Researcher: The target is a P27 family phage terminase small subunit from Bacillaceae: MRVSDINKLRQELLKEYENDALKRAYVERYISFLKIDKKCDTDINKNGTMIWIVNGSQRFAKTNPAVTTKLEIAKKLERLEHLIGIAAEPEAPPPKEEKKNKRKSSLI

The starting antibody Fv, with heavy (HC) and light (LC) chains each numbered sequentially, is: VH: QVQLQQPGAELVKPGASVKLSCKASGYDFTHKYMNWVKQRPGQGLEWIGNVYPKSGDTNYNEKFKNKATLTVDTSSSTAYMQLSSLTSDDSAFYYCVRQRLFIFDYWGQGTLVTVSA VL: EIVMTQAAPSVPVTPGESVSISCRSSKSLLFYFSANFLNWFLQRPGQSPQLLIYRASNRASGVPDRFSGSGSETAFTLRTSRVEAEDVGVYYCMQTLQEPYTFGSGTKLELK

Co-folded model of the target and the binder:
């Protein structure tokens, strides 16, 4: 499965949650936002991150609305990844050191 | 408690076929992919393919597409892999592995297939 | 096909030592924002593989907290602090982003 195959990803996730209406709703929302994000990438690739606005004889540069949209939905996408169970946890802090030489194997 | 039970060993002749079983318990068998993995003795791991028990749909590693056939019996919660036209290259451990959200979280103990004349 | 590379075939260790095992992928395993489809397994002598880490950094149930995973995209590290005798075995990384699912060649952790 390739990352660009969002519809196949949707199908696989929904199989995992066939009987879980809440998770299925999260999956559908996640897929919807992924499709929006992809359309924003297409716009940015075509038009750049800045666009020119002509007002009479003046030209202004402003942020492409597609960039703004990507920024607005990024946190929502990350949260949805957690809600549907595919997110990675943040990197853990280093384990507390050391005890002297513990041969405290898995047992005892 | 999730368990995947596999027979320990199979001794087979070259050119024959063998059907390996994997009996699942402790979870909803029909809604989790079951995967199969090959490991030649003392060597690494290769993914063979998987099956979704509710539908019987399969996905194969192209390398094994003409070697392995994956099936299930949902009434007995058992997955099967048939290996055909056995050669010495097929002598290996074969594991069944449950998949949950693209994670291989529970492994059977493996079946050692020995292909010997 | 995504190639998984574990450059070190073996790592000798002394009990109580901290050790890191590296894994690289030929393609980014990051799916969008936070999900790296990278798993780590330990295969102890004579046993089947056991899941240690999923999604690059999540410990599986029952795995001691001395194990941790880190990294993103194409470079990943499994670390175990205070190595114990039961940690001896072969460590494999594996990707589930794209079929065929592929494993690294393994890194054997050996006591000196």
């Amino acid at each position: 499965m390739r990352v660009s195959d969002i519809n196949k990803l949707r199908q696989e996730l929904l199989k995992e949650y066939e009987n879980d209406a809440l998770k299925r709703a999260y999956v559908e929302r996640y897929i919807s936002f992924l499709k929006i994000d992809k359309k924003c990438d297409t716009d940015i690739n075509k038009n750049g991150t800045m666009i020119w606005i002509v007002n009479g004889s003046q030209r202004f540069a402003k942020t492409n609305p597609a960039v703004t949209t990507k920024l607005e939905i990024a946190k929502k996408l990350e949260r949805l990844e957690h809600l549907i169970g595919i997110a990675a946890e943040p990197e853990a802090p280093p384990p507390k050191e050391e005890k002297k030489n513990k041969r405290k194997s898995s047992l005892i | 408690q999730v368990q995947l039970q596999q027979p320990g060993a199979e001794l087979v002749k070259p050119g024959a076929s063998v059907k390996l079983s994997c009996k699942a318990s402790g979870y909803d068998f029909t809604h989790k992919y079951m995967n199969w993995v090959k490991q030649r003795p003392g060597q690494g791991l290769e993914w063979i393919g998987n099956v979704y028990p509710k539908s019987g749909d399969t996905n194969y590693n192209e390398k094994f597409k003409n070697k392995a056939t994956l099936t299930v019996d949902t009434s007995s919660s058992t997955a099967y892999m048939q290996l055909s036209s056995l050669t010495s290259d097929d002598s290996a451990f074969y594991y069944c592995v449950r998949q949950r959200l693209f994670i291989f979280d529970y492994w059977g103990q493996g079946t050692l297939v020995t292909v010997s004349a | 096909e995504i190639v998984m590379t574990q450059a070190a075939p073996s790592v000798p260790v002394t009990p109580g030592e901290s050790v890191s095992i590296s894994c690289r992928s030929s393609k980014s395993l990051l799916f969008y924002f936070s999900a790296n489809f990278l798993n780590w397994f330990l295969q102890r002598p004579g046993q089947s593989p056991q899941l240690l880490i999923y999604r690059a950094s999540n410990r599986a149930s029952g795995v001691p907290d001395r194990f941790s995973g880190s990294g993103s995209e194409t470079a990943f590290t499994l670390r175990t602090s205070r190595v114990e005798a039961e940690d001896v075995g072969v460590y494999y990384c594996m990707q589930t982003l794209q079929e065929p699912y592929t494993f690294g060649s393994g890194t054997k952790l050996e006591l000196k």

All structures and binding changes here are computed, and none is confirmed by measurement.

In LC CDR2, Arg55 hydrogen-bonds to target Ile86's backbone and rests against Ala88; in CDR3, Gln98 grazes target Met1 and Arg2. Do LC Arg55Asp and Gln98Pro weaken or strengthen binding?

Modeller: They weaken predicted binding, leaving no reliable pose. Aspartate may be too short to reach that backbone, though proline could also contribute.

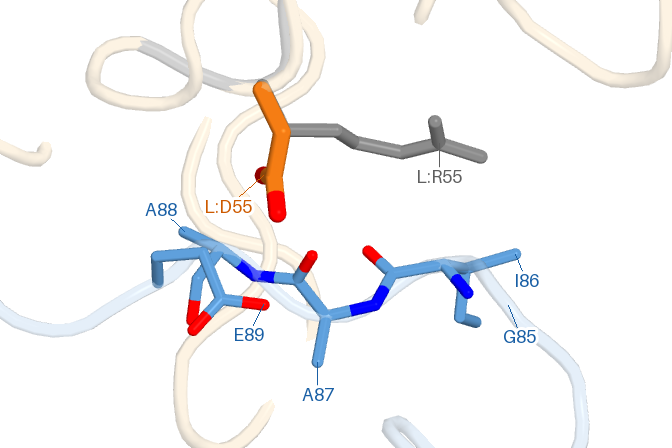
LC Arg55Asp overlaid on the earlier pose near target Ile86 and Ala88, with old side chains gray, new ones orange and target residues blue. In every panel, a dashed line is a polar contact in that particular model; the text follows the consensus of the predictions, so the two can differ.

Researcher: HC Tyr52, in CDR2, lies against target Lys15 and bonds to its backbone; CDR3's Phe102 contacts target Met1, Leu9 and Glu12. Which way do HC Tyr52Phe and Phe102Leu shift affinity?

Modeller: Neither way, by prediction. HC Phe52 still meets target Lys15, while HC Leu102 only brushes target Leu9. The tyrosine hydroxyl seems dispensable. The start remains the running best.

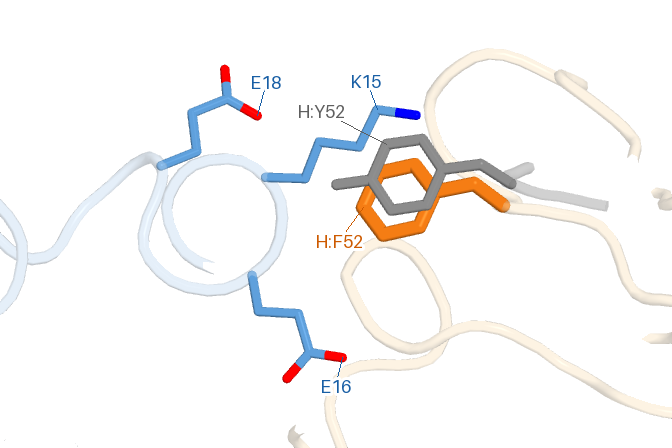
HC Tyr52Phe beside target Lys15.

Researcher: In LC CDR1, Phe33 touches target Ala74 and Leu77, and Ala35 touches target Ile86. What do LC Phe33Val and Ala35Phe do alongside HC Phe102Leu?

Modeller: They weaken predicted binding, with no dependable pose. HC Phe102Leu was tolerated in the previous combination, so I suspect the reshaped LC loop.

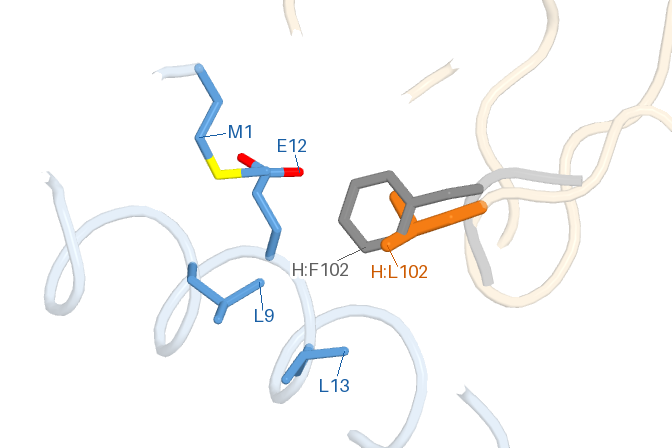
HC Phe102Leu overlaid on the earlier pose near target Leu9 and Glu12.

Researcher: LC Tyr32 contacts target Val3 and Leu34, and LC Leu97, in CDR3, also meets that valine. Do LC Tyr32Leu and Leu97Trp weaken or strengthen binding?

Modeller: Neither; the prediction is steady. LC Leu32 contacts target Tyr30 and Leu34, and LC Trp97 gains a backbone bond to target Val3. Hydrogen bonds to target Glu16 and Glu81 disappear, perhaps cancelling the gains.

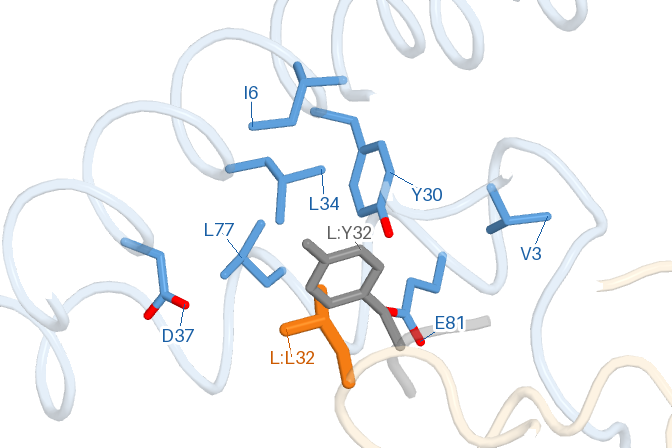
LC Tyr32Leu near target Tyr30 and Leu34.

Researcher: HC Leu101, in CDR3, contacts target Glu16, Tyr17 and Gly85, bonding to the glutamate through its backbone. Predict the direction for HC Leu101Pro with LC Tyr32Glu.

Modeller: Sharply downward, and the modelled pose is unreliable. Proline cannot donate that backbone bond, and glutamate brings charge to a hydrophobic patch; either could be responsible.

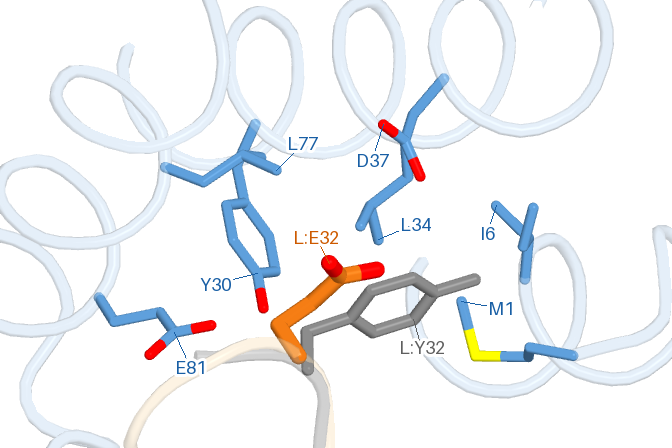
LC Tyr32Glu near target Tyr30 and Leu34.

Researcher: HC Asp57 grazes target Lys15, which HC Tyr52 holds. What do HC Tyr52Met and Asp57Ile do?

Modeller: They greatly weaken predicted binding, and no convincing pose emerges. The lysine probably misses the flat ring, the nearby negative charge, or both.

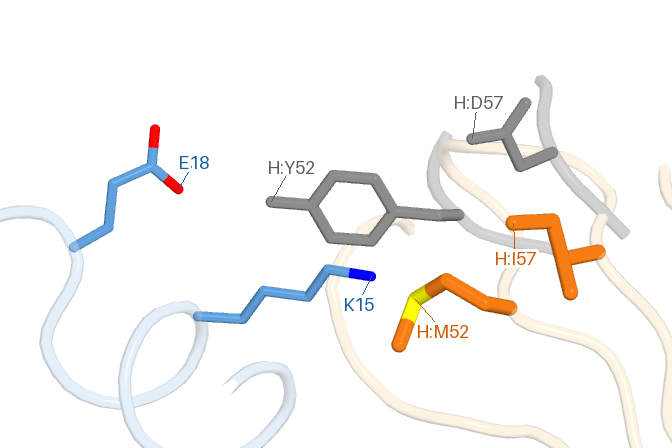
HC Tyr52Met and Asp57Ile around target Lys15.

Researcher: LC Ser34 bonds to target Glu81 through side chain and backbone. Does LC Ser34Asp, with HC Leu101Asn and Phe102Val in CDR3, weaken or strengthen binding?

Modeller: The set is predicted to weaken it severely, without a trustworthy pose. Aspartate may repel the glutamate while CDR3 loses hydrophobic bulk.

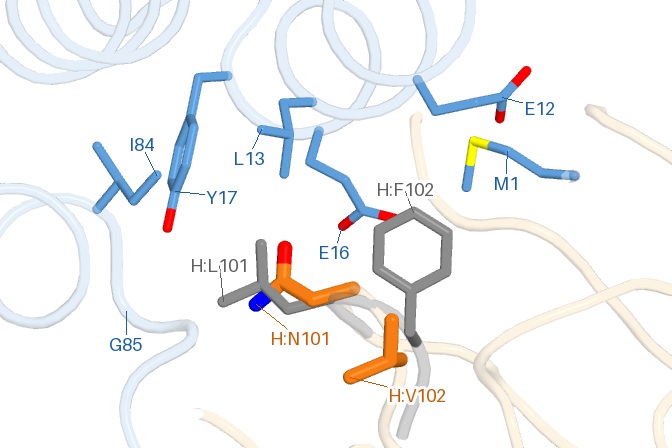
HC Leu101Asn and Phe102Val overlaid on the earlier pose near target Glu12, Glu16 and Tyr17.

Researcher: HC Arg100 skims target Glu16, and HC Phe102 lies against target Met1, Leu9 and Glu12. Which way do HC Arg100Lys and Phe102Arg shift affinity?

Modeller: Upward; affinity likely rises, making this the running best. HC Arg102 forms a salt bridge with target Glu12, and the shifted pose brings HC Asn59 and LC Glu99 to target Lys8. HC Lys100 still only skims the target, so charge pairing at 102 is the likelier cause.

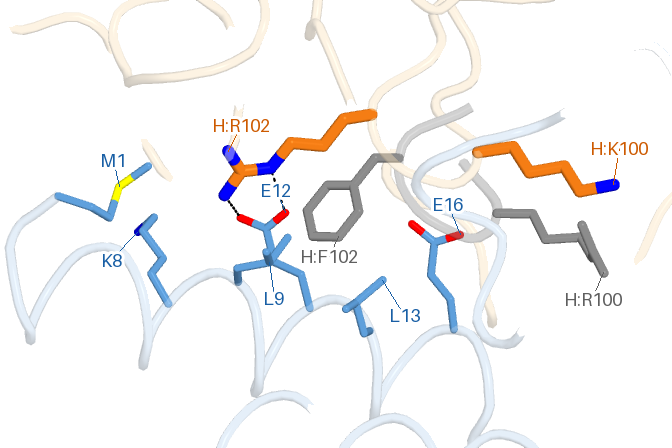
HC Phe102Arg and Arg100Lys near target Glu12 and Glu16.

Researcher: HC Tyr33, in CDR1, contacts target Glu12 and bonds to Lys15. What does HC Tyr33Pro do with HC Tyr52Asn and LC Arg55Gln, at the target's Lys15 and Ile86 contacts?

Modeller: The combination weakens predicted binding. LC Gln55 makes additional backbone bonds, but HC Pro33 loses contact and HC Asn52 scarcely reaches target Lys15. Removing both rings probably outweighs the gain.

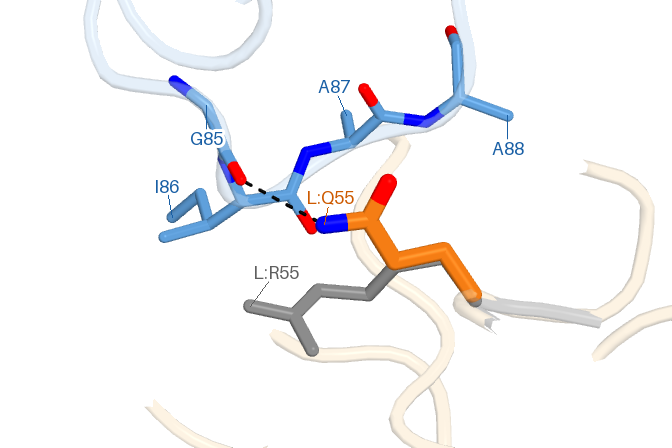
LC Arg55Gln near target Gly85 to Ala88, with the old binder overlaid on the new pose.

Researcher: HC Arg102 now pairs with target Glu12. Does HC Arg102Trp, with HC Tyr52Asn and LC Arg55Ala, weaken or strengthen binding?

Modeller: It weakens markedly in the prediction. HC Trp102 contacts target Val3, Leu9, Leu13 and Ile86, and HC Asn52 bonds to target Lys15. That apparently cannot repay the lost salt bridge, ring and LC Arg55 backbone contact.

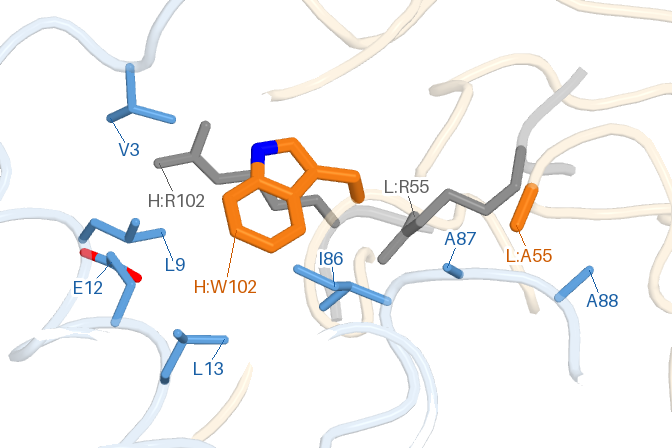
HC Arg102Trp and LC Arg55Ala near target Leu9, Glu12 and Ile86.

Researcher: LC Ser34, Ala35 and Asn58 meet target Glu81, Ile86 and Ala88, respectively. Predict the direction for LC Ser34Lys, Ala35Gly and Asn58Asp.

Modeller: Neither direction; affinity is likely unchanged. LC Lys34 and Gly35 bond to target Glu81 through their backbones, and LC Asp58 bonds to target Glu89's backbone. These may simply substitute for the old contacts.

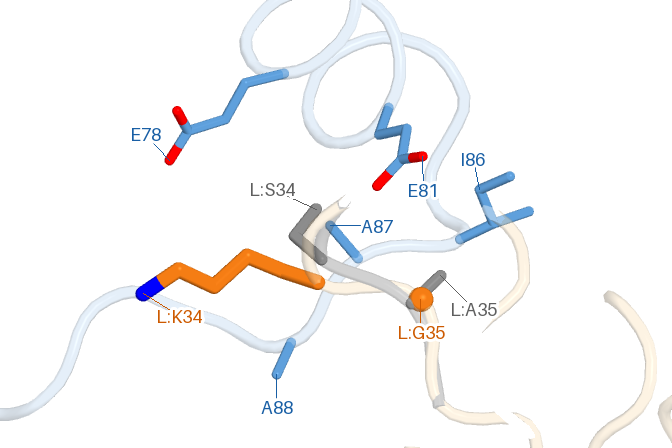
LC Ser34Lys and Ala35Gly near target Glu81 and Ala88, with the old binder overlaid on the new pose.

Researcher: HC Tyr33 still bonds to target Lys15. What does HC Tyr33Phe do with LC Ala35Val and Asn58Ser, beside target Ile86 and Ala88?

Modeller: Together they strengthen predicted binding and become the running best. HC Phe33 keeps target Glu12, LC Val35 spans target Glu81 and Ile86, and LC Ser58 bonds to target Glu89's backbone. HC Arg102 also reaches target Leu9. Closer packing may explain it, though no replacement is isolated.

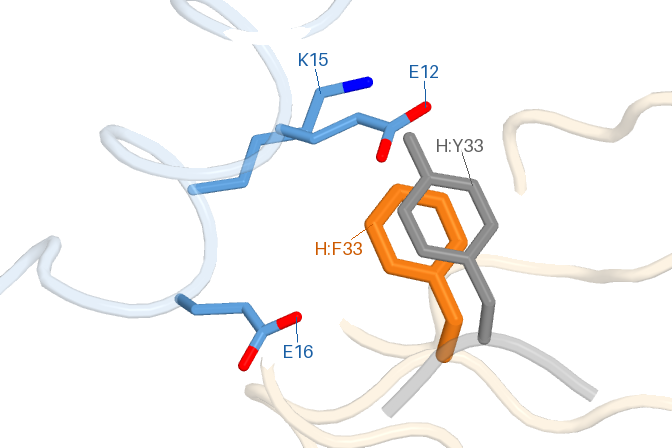
HC Tyr33Phe near target Glu12 and Lys15.

Researcher: In HC CDR3, Asp105 has no lasting contact and Tyr106 meets target Lys104 and Ser105. LC Phe33 touches target Ala74, Leu77 and Glu78. Do HC Asp105Ile, HC Tyr106Phe and LC Phe33Tyr weaken or strengthen binding?

Modeller: They weaken predicted binding greatly. HC Phe106 loses the target's tail, but HC Ile105 gains target Pro90 and LC Tyr33 bonds to target Asp37. The contacts don't explain so large a drop.

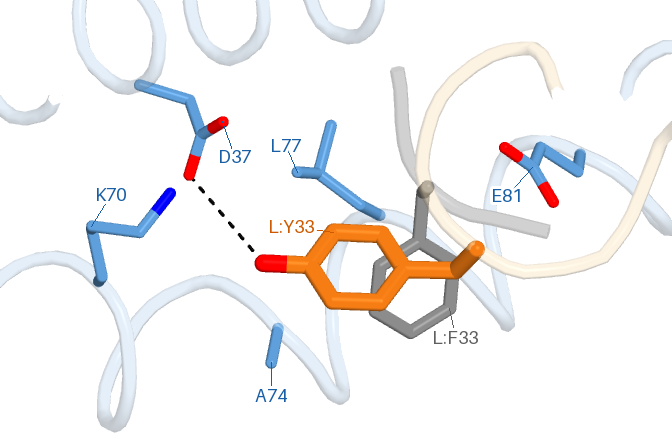
LC Phe33Tyr near target Asp37 and Leu77, with the old binder overlaid on the new pose.

Researcher: Which way does affinity move with HC Tyr106Gln, LC Phe33Pro and LC Ser58Glu, the last replacing the partner of target Glu89?

Modeller: Neither way, by prediction. LC Pro33 contacts target Leu77, Glu78 and Glu81, LC Glu58 touches target Ala88, and HC Gln106 lets go. The tail contact and the ring at LC 33 both look dispensable.

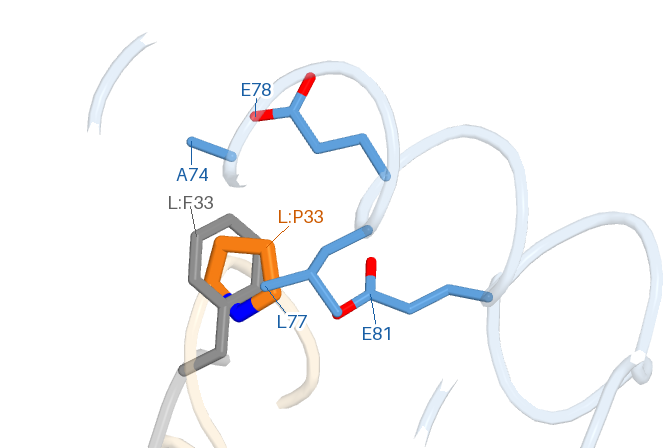
LC Phe33Pro near target Leu77 and Glu81.

Researcher: HC Lys100 now bonds to target Ile108's backbone. What does HC Lys100Asn do with HC Tyr52Asp and LC Ser34Ala, at the target's Lys15 and Glu81 contacts?

Modeller: Predicted binding weakens drastically, with no credible pose. Several polar contacts are at stake, but losing the ring at HC 52 is again a suspect.

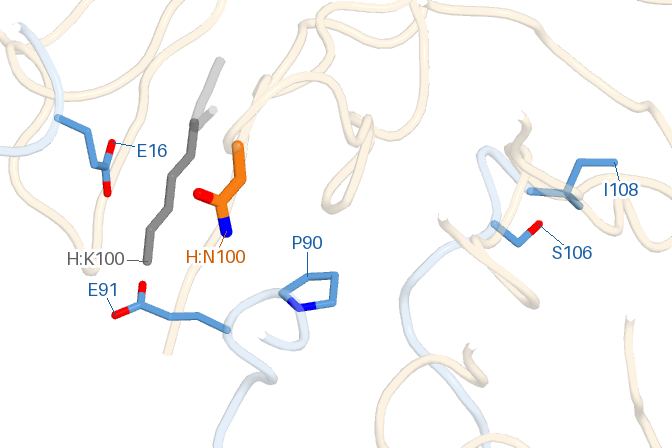
HC Lys100Asn near target Glu16 and Ile108.

Researcher: LC framework residue Tyr54 touches target Leu107. Does LC Tyr54Met, with LC Phe33Asn and HC Tyr52Gln, weaken or strengthen binding?

Modeller: It weakens steeply in the prediction. LC Met54 disengages and LC Asn33 only grazes target Ala74 and Glu78. HC Gln52 still touches target Lys15, but the lysine's salt bridge with HC Asp57 goes. Lost nonpolar packing plausibly contributes.

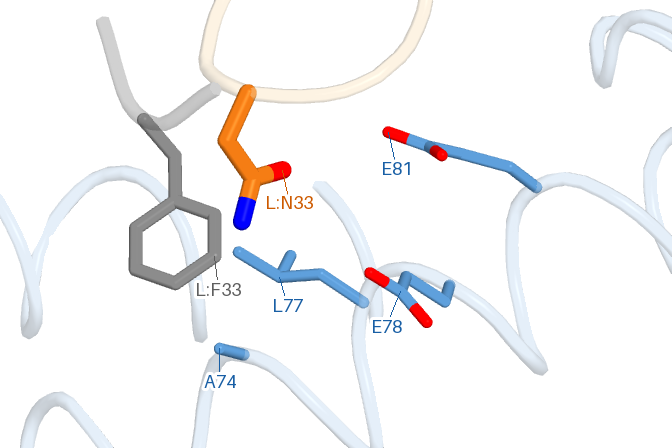
LC Phe33Asn near target Ala74 and Glu78.

Researcher: HC Gln99 brushes target Glu12 and Glu16, and LC Ser57 brushes target Ala88. Predict the direction for HC Gln99Tyr, HC Arg102Tyr and LC Ser57Leu.

Modeller: Far downward; no reliable pose is predicted. Tyrosine cannot keep the salt bridge to target Glu12, and the added bulk may crowd the interface.

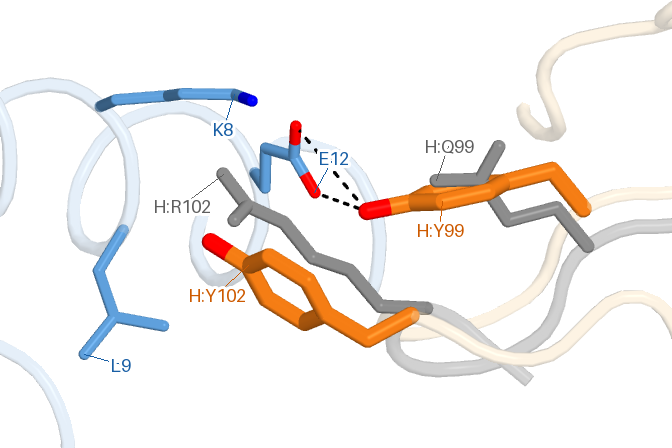
HC Arg102Tyr and Gln99Tyr near target Leu9 and Glu12.

Researcher: LC Phe31, in CDR1, contacts target Met1, Ile6, Leu9 and Leu34. What does LC Phe31Leu do with LC Phe33Pro and HC Tyr52Phe?

Modeller: They strengthen predicted binding, giving a new running best. LC Leu31 keeps target Met1 and Leu34, LC Pro33 keeps target Ala74, Leu77 and Glu78, and HC Phe52 keeps target Lys15. LC Tyr32 now bonds to target Lys70's backbone; perhaps smaller neighbours let the loop settle differently.

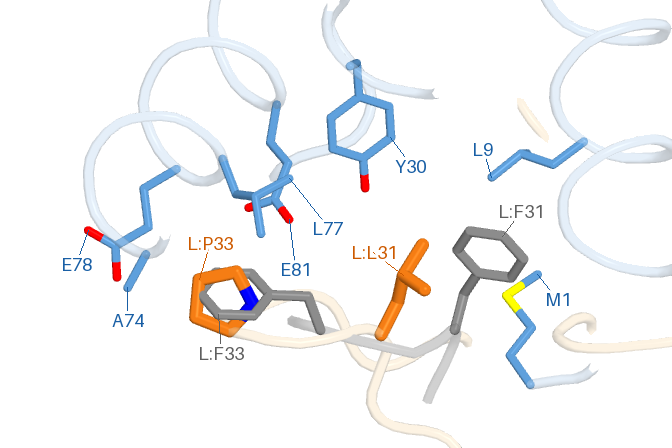
LC Phe31Leu and Phe33Pro near target Met1, Ala74 and Leu77.

Researcher: Which design is best overall?

Modeller: That candidate, predicted to bind far better than the start, with a confident interface. It carries HC Tyr33Phe, Tyr52Phe, Arg100Lys and Phe102Arg, plus LC Phe31Leu, Phe33Pro, Ala35Val and Asn58Ser: VH: QVQLQQPGAELVKPGASVKLSCKASGYDFTHKFMNWVKQRPGQGLEWIGNVFPKSGDTNYNEKFKNKATLTVDTSSSTAYMQLSSLTSDDSAFYYCVRQKLRIFDYWGQGTLVTVSA VL: EIVMTQAAPSVPVTPGESVSISCRSSKSLLLYPSVNFLNWFLQRPGQSPQLLIYRASSRASGVPDRFSGSGSETAFTLRTSRVEAEDVGVYYCMQTLQEPYTFGSGTKLELK

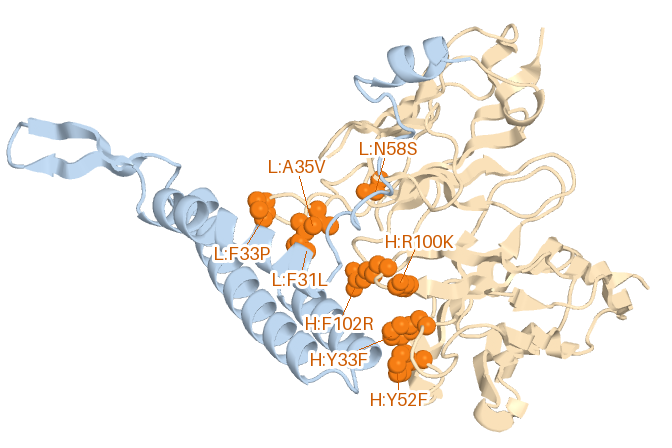
The final complex, with target pale blue, binder pale orange and changed side chains as orange spheres.

Researcher: What does this target want from a binder?

Modeller: The predictions favor complementary charges: HC Arg102 for target Glu12, HC Asp57 for target Lys15, HC Lys54 for target Glu18 and LC Glu99 for target Lys8. They favor aromatic rings at HC 33 and 52, with no need for hydroxyls, and leucine at HC 101 against target Glu16 and Tyr17.

In LC CDR1, they favor compact nonpolar residues at 31, 33 and 35, with Tyr32 along the target helix from Lys70 to Leu77 and a hydrogen-bond donor at 34 for target Glu81. LC Arg55 holds target Ile86's backbone.

Because replacements always came in groups, the cautions are inferences. The predictions argue against nonaromatic residues at HC 52, proline or asparagine at HC 101, trading HC Arg102 for a ring, acids at LC 32 or 34, polar groups at LC 33, and replacing LC Arg55.